A binder for this site has to cover a large, greasy tryptophan ring while also satisfying the polar side chains around it. The target is an AbiEi antitoxin C-terminal domain-containing protein from Actinomycetes, possibly just one domain of it. Its tryptophan shares a helical stretch with a serine, a histidine and charges of both signs, with loops on either side.

Target sequence: MSVYLAWSSSPIAQGVAGPWVEVRSLAPGLAALESDASLSRVYHELKWSLPEDTALMVATLHDRPKLKGLSPGSTTWLRDRLPAATGEATGEATGEHEREGGQ

The starting design was a 94-residue minibinder: NFKLIALLAFARLIIFYFSKGDDKKGEKYAYDFFEVLPFLSKSEIRTLSDSQLEILREALEKIEKYDSRVGGIFRNIYRKDYLKLWDVIENKLD

Backbone model:
Amino acid sequence: MSVYLAWSSSPIAQGVAGPWVEVRSLAPGLAALESDASLSRVYHELKWSLPEDTALMVATLHDRPKLKGLSPGSTTWLRDRLPAATGEATGEATGEHEREGGQ
Amino acid sequence: NFKLIALLAFARLIIFYFSKGDDKKGEKYAYDFFEVLPFLSKSEIRTLSDSQLEILREALEKIEKYDSRVGGIFRNIYRKDYLKLWDVIENKLD
């Protein structure tokens, strides 16, 4: 299972059909896609769901990205599906529980 | 491998006729092209040289441009084989 990040010059609908388990609209023209399909397949299938001549970029996400000002629930959606970036885990392994009410 | 020879021949005809604006013949040979693909494995297609794979890439690009004008006939009928061929081309050339 992989998570892909897609940017398009046209809006990407959250309900767009394709070879993915889920599409999360993060902003107009920005989406995250959870799928077992390859990058090539996700790219071409998404390309065919968009208007002709739409610019499109799709990349694999390996870790949680930094984000601000995206659609509500974007951070939670990404946190539930992606590991923390290397070196960003819950501190320096000091046993700090600054998130004792939130962890 | 007779199927690879046929695939390449249809690819060259696709490129030729679409480049001339003969959409009827371009479409005819696109059907022939996609009818051969199910009989070829990814490993067989990978035996083609880089220059032969570029011919297949150009043919697919011509087909895709035509297909967009006609509502996606080929990508809807031959979706699996379309993606199979792109996967081989992009993994080897890119």

All structures and outcomes here were computed rather than measured, with each edit judged by how the interface scored in a predicted complex.

The starting binder met the target with helices 4 and 5. From helix 4, Glu64 formed a salt bridge with target Lys47, and Ser68 touched target Glu52. From helix 5, Arg75, Arg79, Tyr82 and Leu83 gathered around target Trp48, while Trp86 and Glu90 lay against target His44. Each design was compared with the best one so far, called the baseline.

E90K, in binder helix 5, underperformed the starting design in silico. Glu90 had hydrogen-bonded to target Ser40 and His44, and with lysine there the binder could not be placed reliably. Lysine reverses the charge and cannot accept hydrogen bonds, which probably made it a poor partner for these residues.

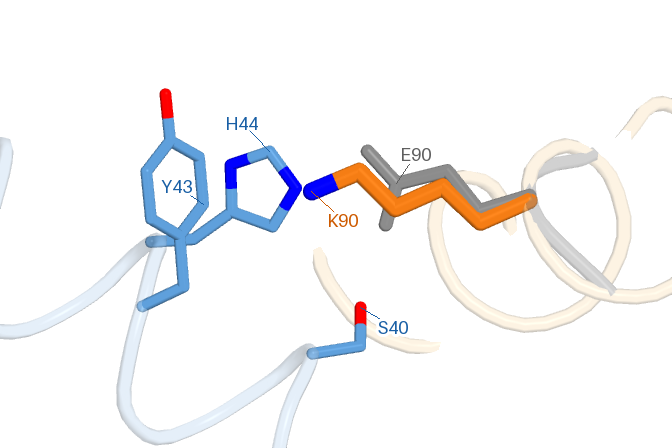
E90K laid onto the earlier pose, with the old side chain in gray, the new one in orange, and target Ser40, Tyr43 and His44 in blue. Throughout, dashed lines are the polar contacts of just the one model drawn; a bond that most other predictions lack is treated as absent in the text.

S68Y, in helix 4, was predicted to bind better and became the baseline. Like the serine, the tyrosine rested against Glu52 in a target loop, but its ring plausibly offered more surface to pack with. Elsewhere, binder Glu90 settled against target Ser40, and binder Leu83 lost touch with target Arg41.

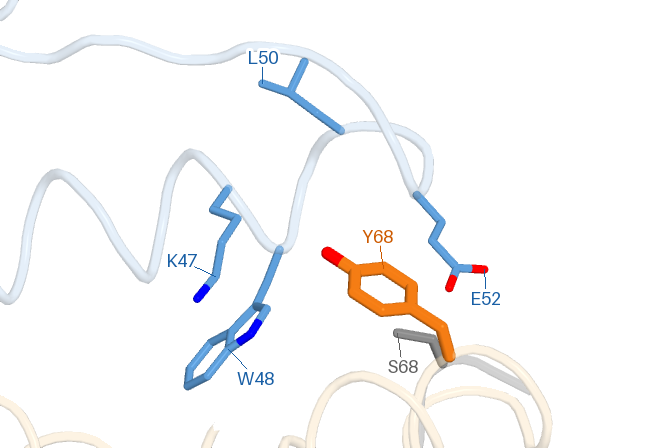
S68Y with target Lys47, Trp48, Leu50 and Glu52.

With E64I/R75L, predicted affinity was far lower. Binder Glu64 had made a salt bridge to target Lys47 and a hydrogen bond to target Trp48, while binder Arg75 lay against that same ring. The variant had no dependable bound arrangement. Isoleucine cannot make the glutamate's polar bonds, though the two edits' effects could not be separated.

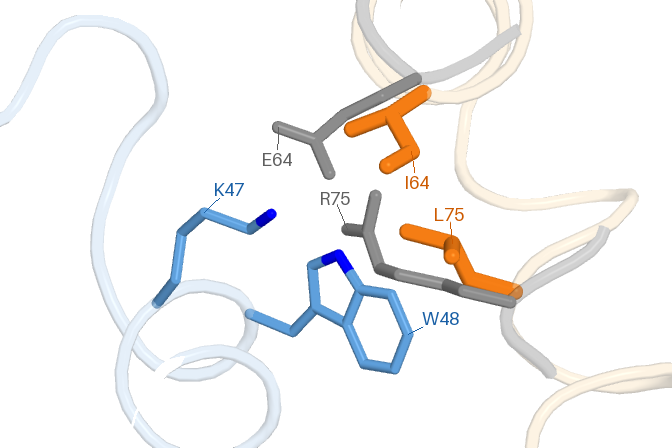
E64I/R75L laid onto the earlier pose, beside target Lys47 and Trp48.

E90D made the modelled interaction much stronger and was carried forward with S68Y. Aspartate kept the hydrogen bonds to target Ser40 and His44, although it no longer packed against the histidine, and binder Leu83 regained target Arg41. Being one carbon shorter, aspartate may present the same carboxylate with less flexibility and let helix 5 sit more comfortably.

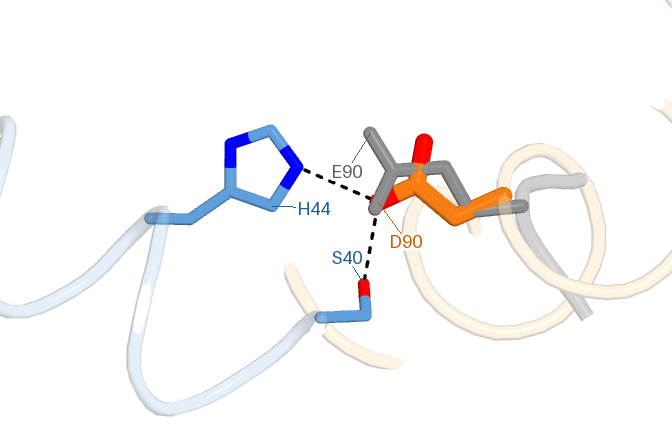
E90D with target Ser40 and His44.

E64R/K65I, both in helix 4, was far inferior to this new baseline by the score. Binder Glu64 had paired with target Lys47, whereas binder Lys65 only grazed target Glu52. The variant's position on the target was uncertain. Turning a salt bridge into a meeting of positive charges is a likely cause, but the isoleucine may have contributed.

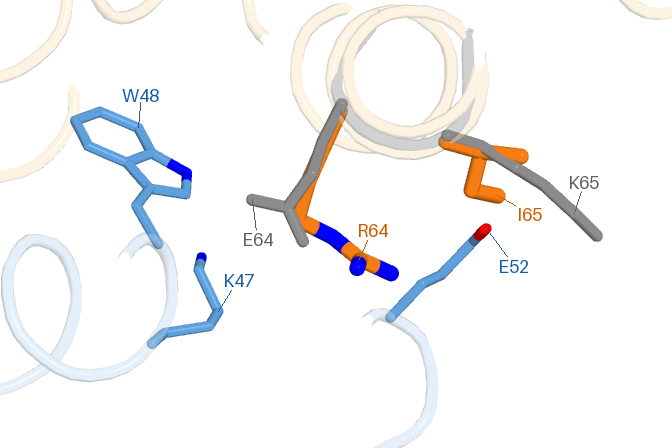
E64R/K65I laid onto the earlier pose, near target Lys47, Trp48 and Glu52.

D90K was predicted to bind far worse. It removed the carboxylate that bonded to target Ser40 and His44, and no trustworthy complex emerged. Lysine had now fared poorly in place of either acid, suggesting that this spot suits a negatively charged hydrogen-bond acceptor.

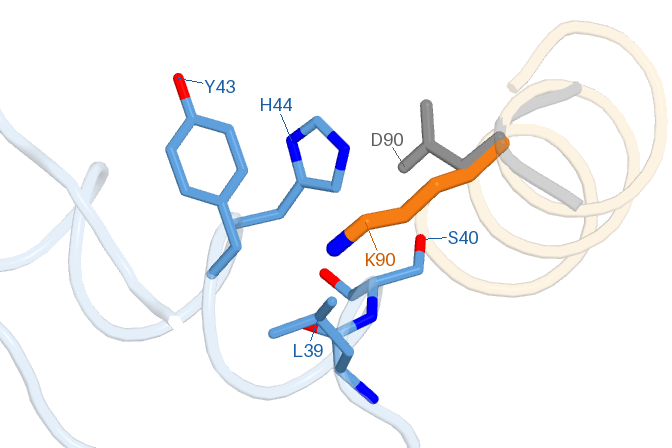
D90K laid onto the earlier pose, with target Leu39, Ser40, Tyr43 and His44.

R75Y, in helix 5, underperformed by a wide margin in silico. The tyrosine still lay against target Trp48 and added a hydrogen bond to target Glu45, but its neighbors rearranged. Binder Glu64, Asp67 and Tyr68 gained packing against Trp48, while Arg79 and Leu83 lost theirs and Glu64 lost its hydrogen bond to the ring. The new contacts apparently could not replace the original hold on the tryptophan.

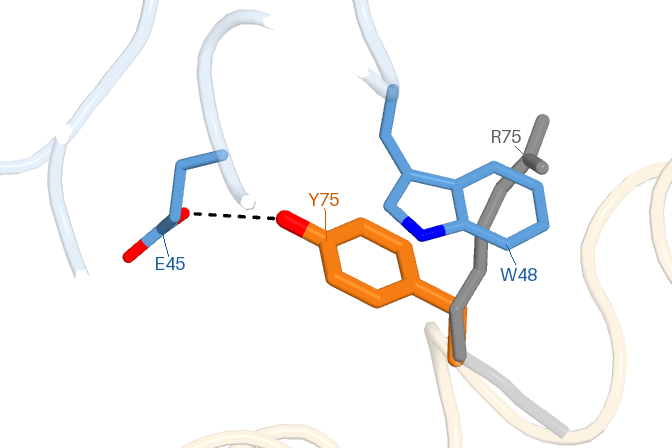
R75Y with target Glu45 and Trp48.

Predicted affinity was lower for K65E. Old and new side chains alike only brushed target Glu52, so the contacts do not explain the result. Longer-range repulsion between the two glutamates is one possibility.

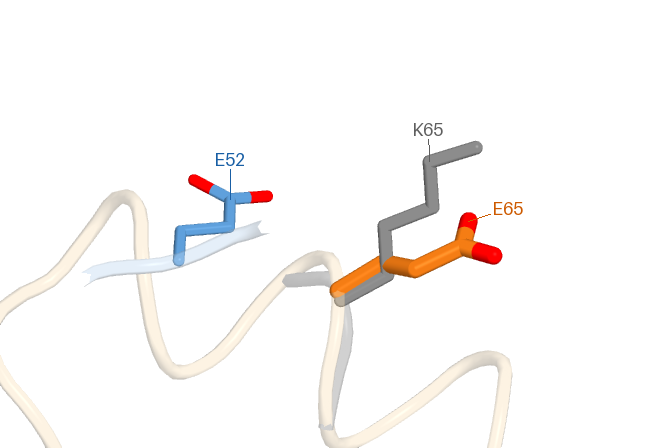
K65E beside target Glu52.

The modelled interaction became much weaker with L83F, in helix 5. Leucine had fitted against target Arg41, Glu45 and Trp48, and phenylalanine traded the tryptophan for His44. Binder Arg79 also came off Trp48, and binder Glu64 lost both its hydrogen bond to that ring and its packing against target Lys47. The bulkier, stiffer side chain seems to have disturbed the fit well beyond its own position.

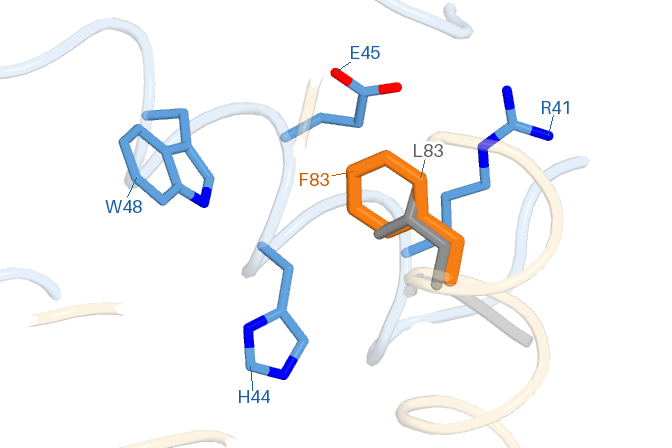
L83F among target Arg41, His44, Glu45 and Trp48.

By the score, D90N was far inferior to the baseline. Asparagine is about the size of aspartate and could in principle also hydrogen-bond to target Ser40 and His44, yet the prediction gave no convincing placement. This suggests that the negative charge itself mattered, beyond shape and polarity.

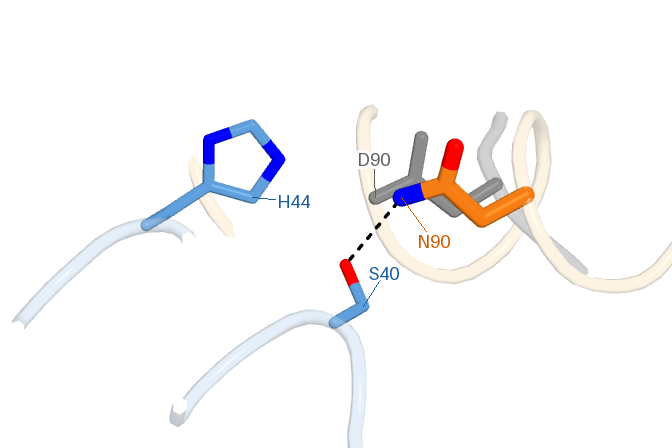
D90N with target Ser40 and His44.

E64D led to much lower predicted affinity. Aspartate preserved the salt bridge to target Lys47 and touched target Trp48, but lacked the glutamate's hydrogen bond to it. Binder Leu83 lost Trp48 too, and new hydrogen bonds from binder Tyr82 to Lys47 and Trp48 did not compensate. The shortening that helped at binder position 90 hurt here, probably because bonding to both partners takes glutamate's reach.

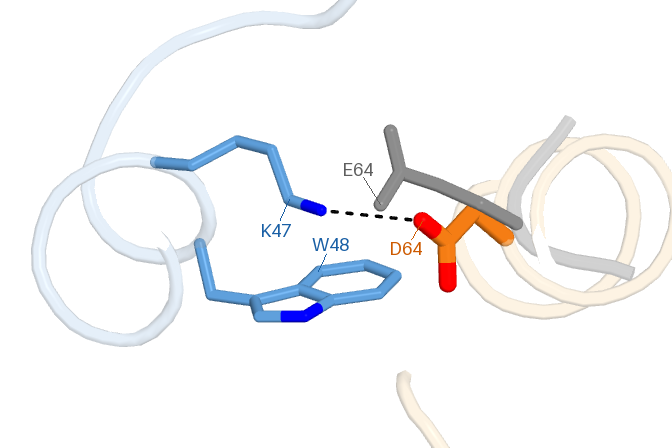
E64D with target Lys47 and Trp48.

Y68N was predicted to bind worse. In the current baseline, binder Tyr68 both leaned on target Glu52 and hydrogen-bonded to the backbone of target Lys47. Asparagine retained only the Glu52 contact. Like the original serine, it was presumably too short to reach that backbone.

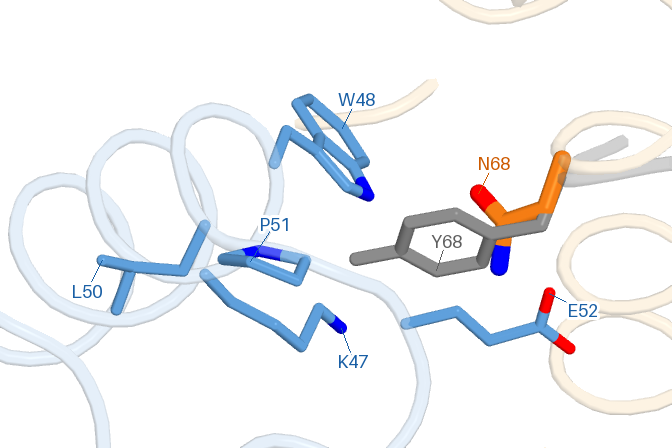
Y68N with target Lys47, Trp48, Leu50, Pro51 and Glu52.

Y82M/D87E, both in helix 5, outperformed the baseline in silico, and the pair joined S68Y and E90D. Methionine took over the tyrosine's packing against target Trp48, and glutamate kept the aspartate's hydrogen bond to target Ser38. Meanwhile, binder Glu64 shifted its packing from target Lys47 to Trp48, and binder Tyr68 gained contact with target Pro51. More flexible side chains may have eased the fit, but neither edit can be credited alone.

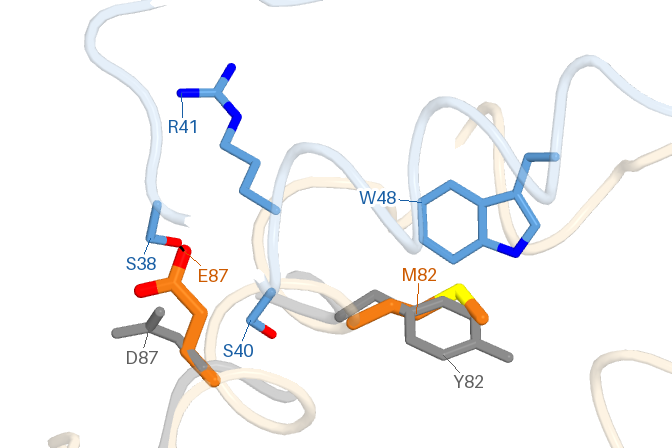
Y82M/D87E with target Ser38, Ser40, Arg41 and Trp48.

E35G left predicted affinity about the same and was not kept. This position lies in binder helix 2, where neither residue made lasting contact with the target. A salt bridge appeared between binder Glu87 and target Arg41, with no evident benefit.

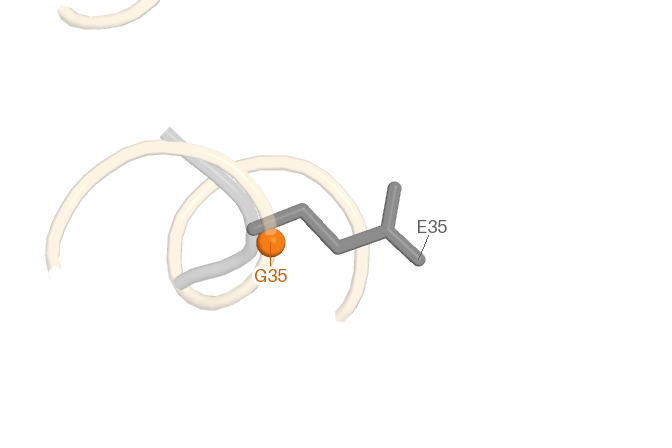
E35G, with no target residue close enough to be drawn.

L83E/E87G weakened the modelled interaction greatly. Binder Glu83 still touched target Arg41 and Trp48 and formed a salt bridge with the arginine, but it also put a negative charge close to target Glu45. Binder Gly87 gave up the hydrogen bond to target Ser38 and only skimmed Ser40. Repulsion, the missing bond and glycine's tendency to loosen helices could all have played a part.

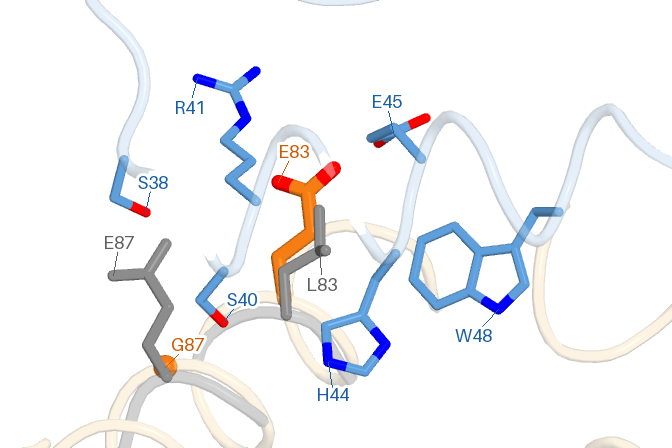
L83E/E87G with target Ser38, Ser40, Arg41, His44, Glu45 and Trp48.

D90L heavily underperformed in silico. Leucine branches much as aspartate does, but its side chain has no way to hydrogen-bond to target Ser40 or His44. The binder found no well-defined position, consistent with a need for a carboxylate here.

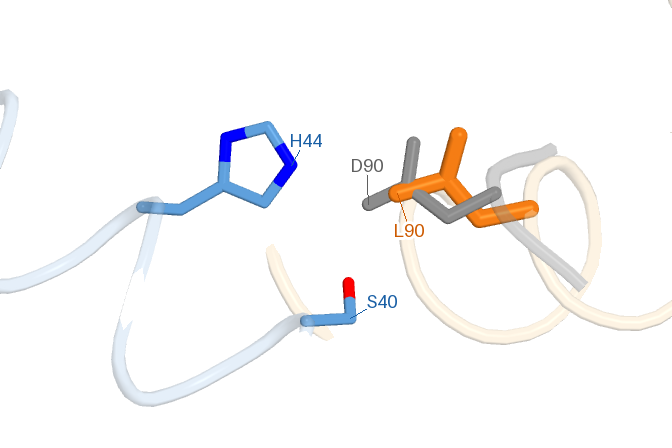
D90L with target Ser40 and His44.

The design carrying E64L was predicted to bind far worse. Leucine maintained packing against target Trp48 but lost the hydrogen bond to it and the salt bridge to target Lys47. Binder Tyr68 also let go of target Pro51 and the backbone of Leu50. Nonpolar contact alone appeared to be a poor substitute for the glutamate's polar bonds.

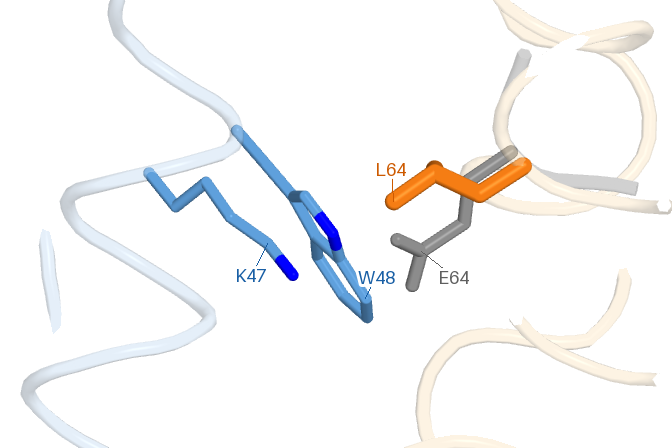
E64L with target Lys47 and Trp48.

The best design overall was S68Y/Y82M/D87E/E90D, which was far superior to the start by the score and had a confidently predicted interface.

Its sequence: NFKLIALLAFARLIIFYFSKGDDKKGEKYAYDFFEVLPFLSKSEIRTLSDSQLEILREALEKIEKYDYRVGGIFRNIYRKDMLKLWEVIDNKLD

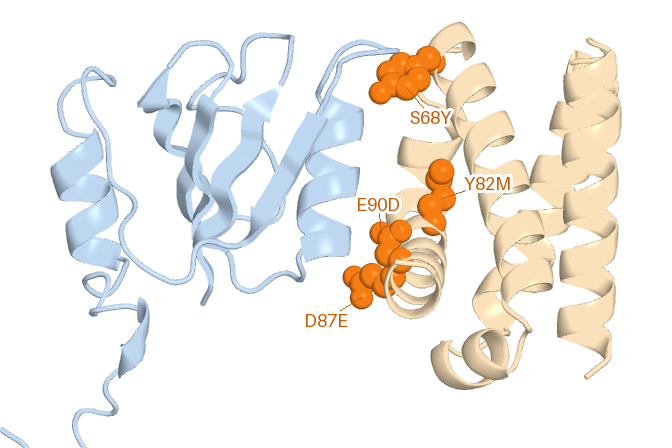
The whole final complex, with the target in pale blue, the binder in pale orange and the side chains that differ from the start as orange spheres.

Taken together, the predictions favor a binder that surrounds target Trp48 with nonaromatic side chains and sets an acid of suitable length on either side. At binder position 64, that acid is glutamate, which reaches both target Lys47 and Trp48. At position 90 it is aspartate, facing target Ser40 and His44. Between them, binder Arg75, Arg79, Met82 and Leu83 cover the tryptophan, with Arg79 also pairing with target Glu45. Toward the edges, the predictions favor binder Tyr68 against the target loop from Leu50 to Glu52, and Glu87 bonded to target Ser38. Support for Met82 and Glu87 comes only as a pair, while Arg79 and Trp86, which rests on target His44, were never varied.

The changes to avoid in the binder, by these predictions, are a neutral or positive residue at 90, a shorter or nonacidic one at 64, an aromatic ring at 75 or 83, and a small polar side chain at 68. An acid is also disfavored at 65, and probably at 83. Several variants gained hydrogen bonds or a salt bridge and still scored far lower, so the predictions favor new contacts only when the existing ones around the tryptophan and the two acids stay intact.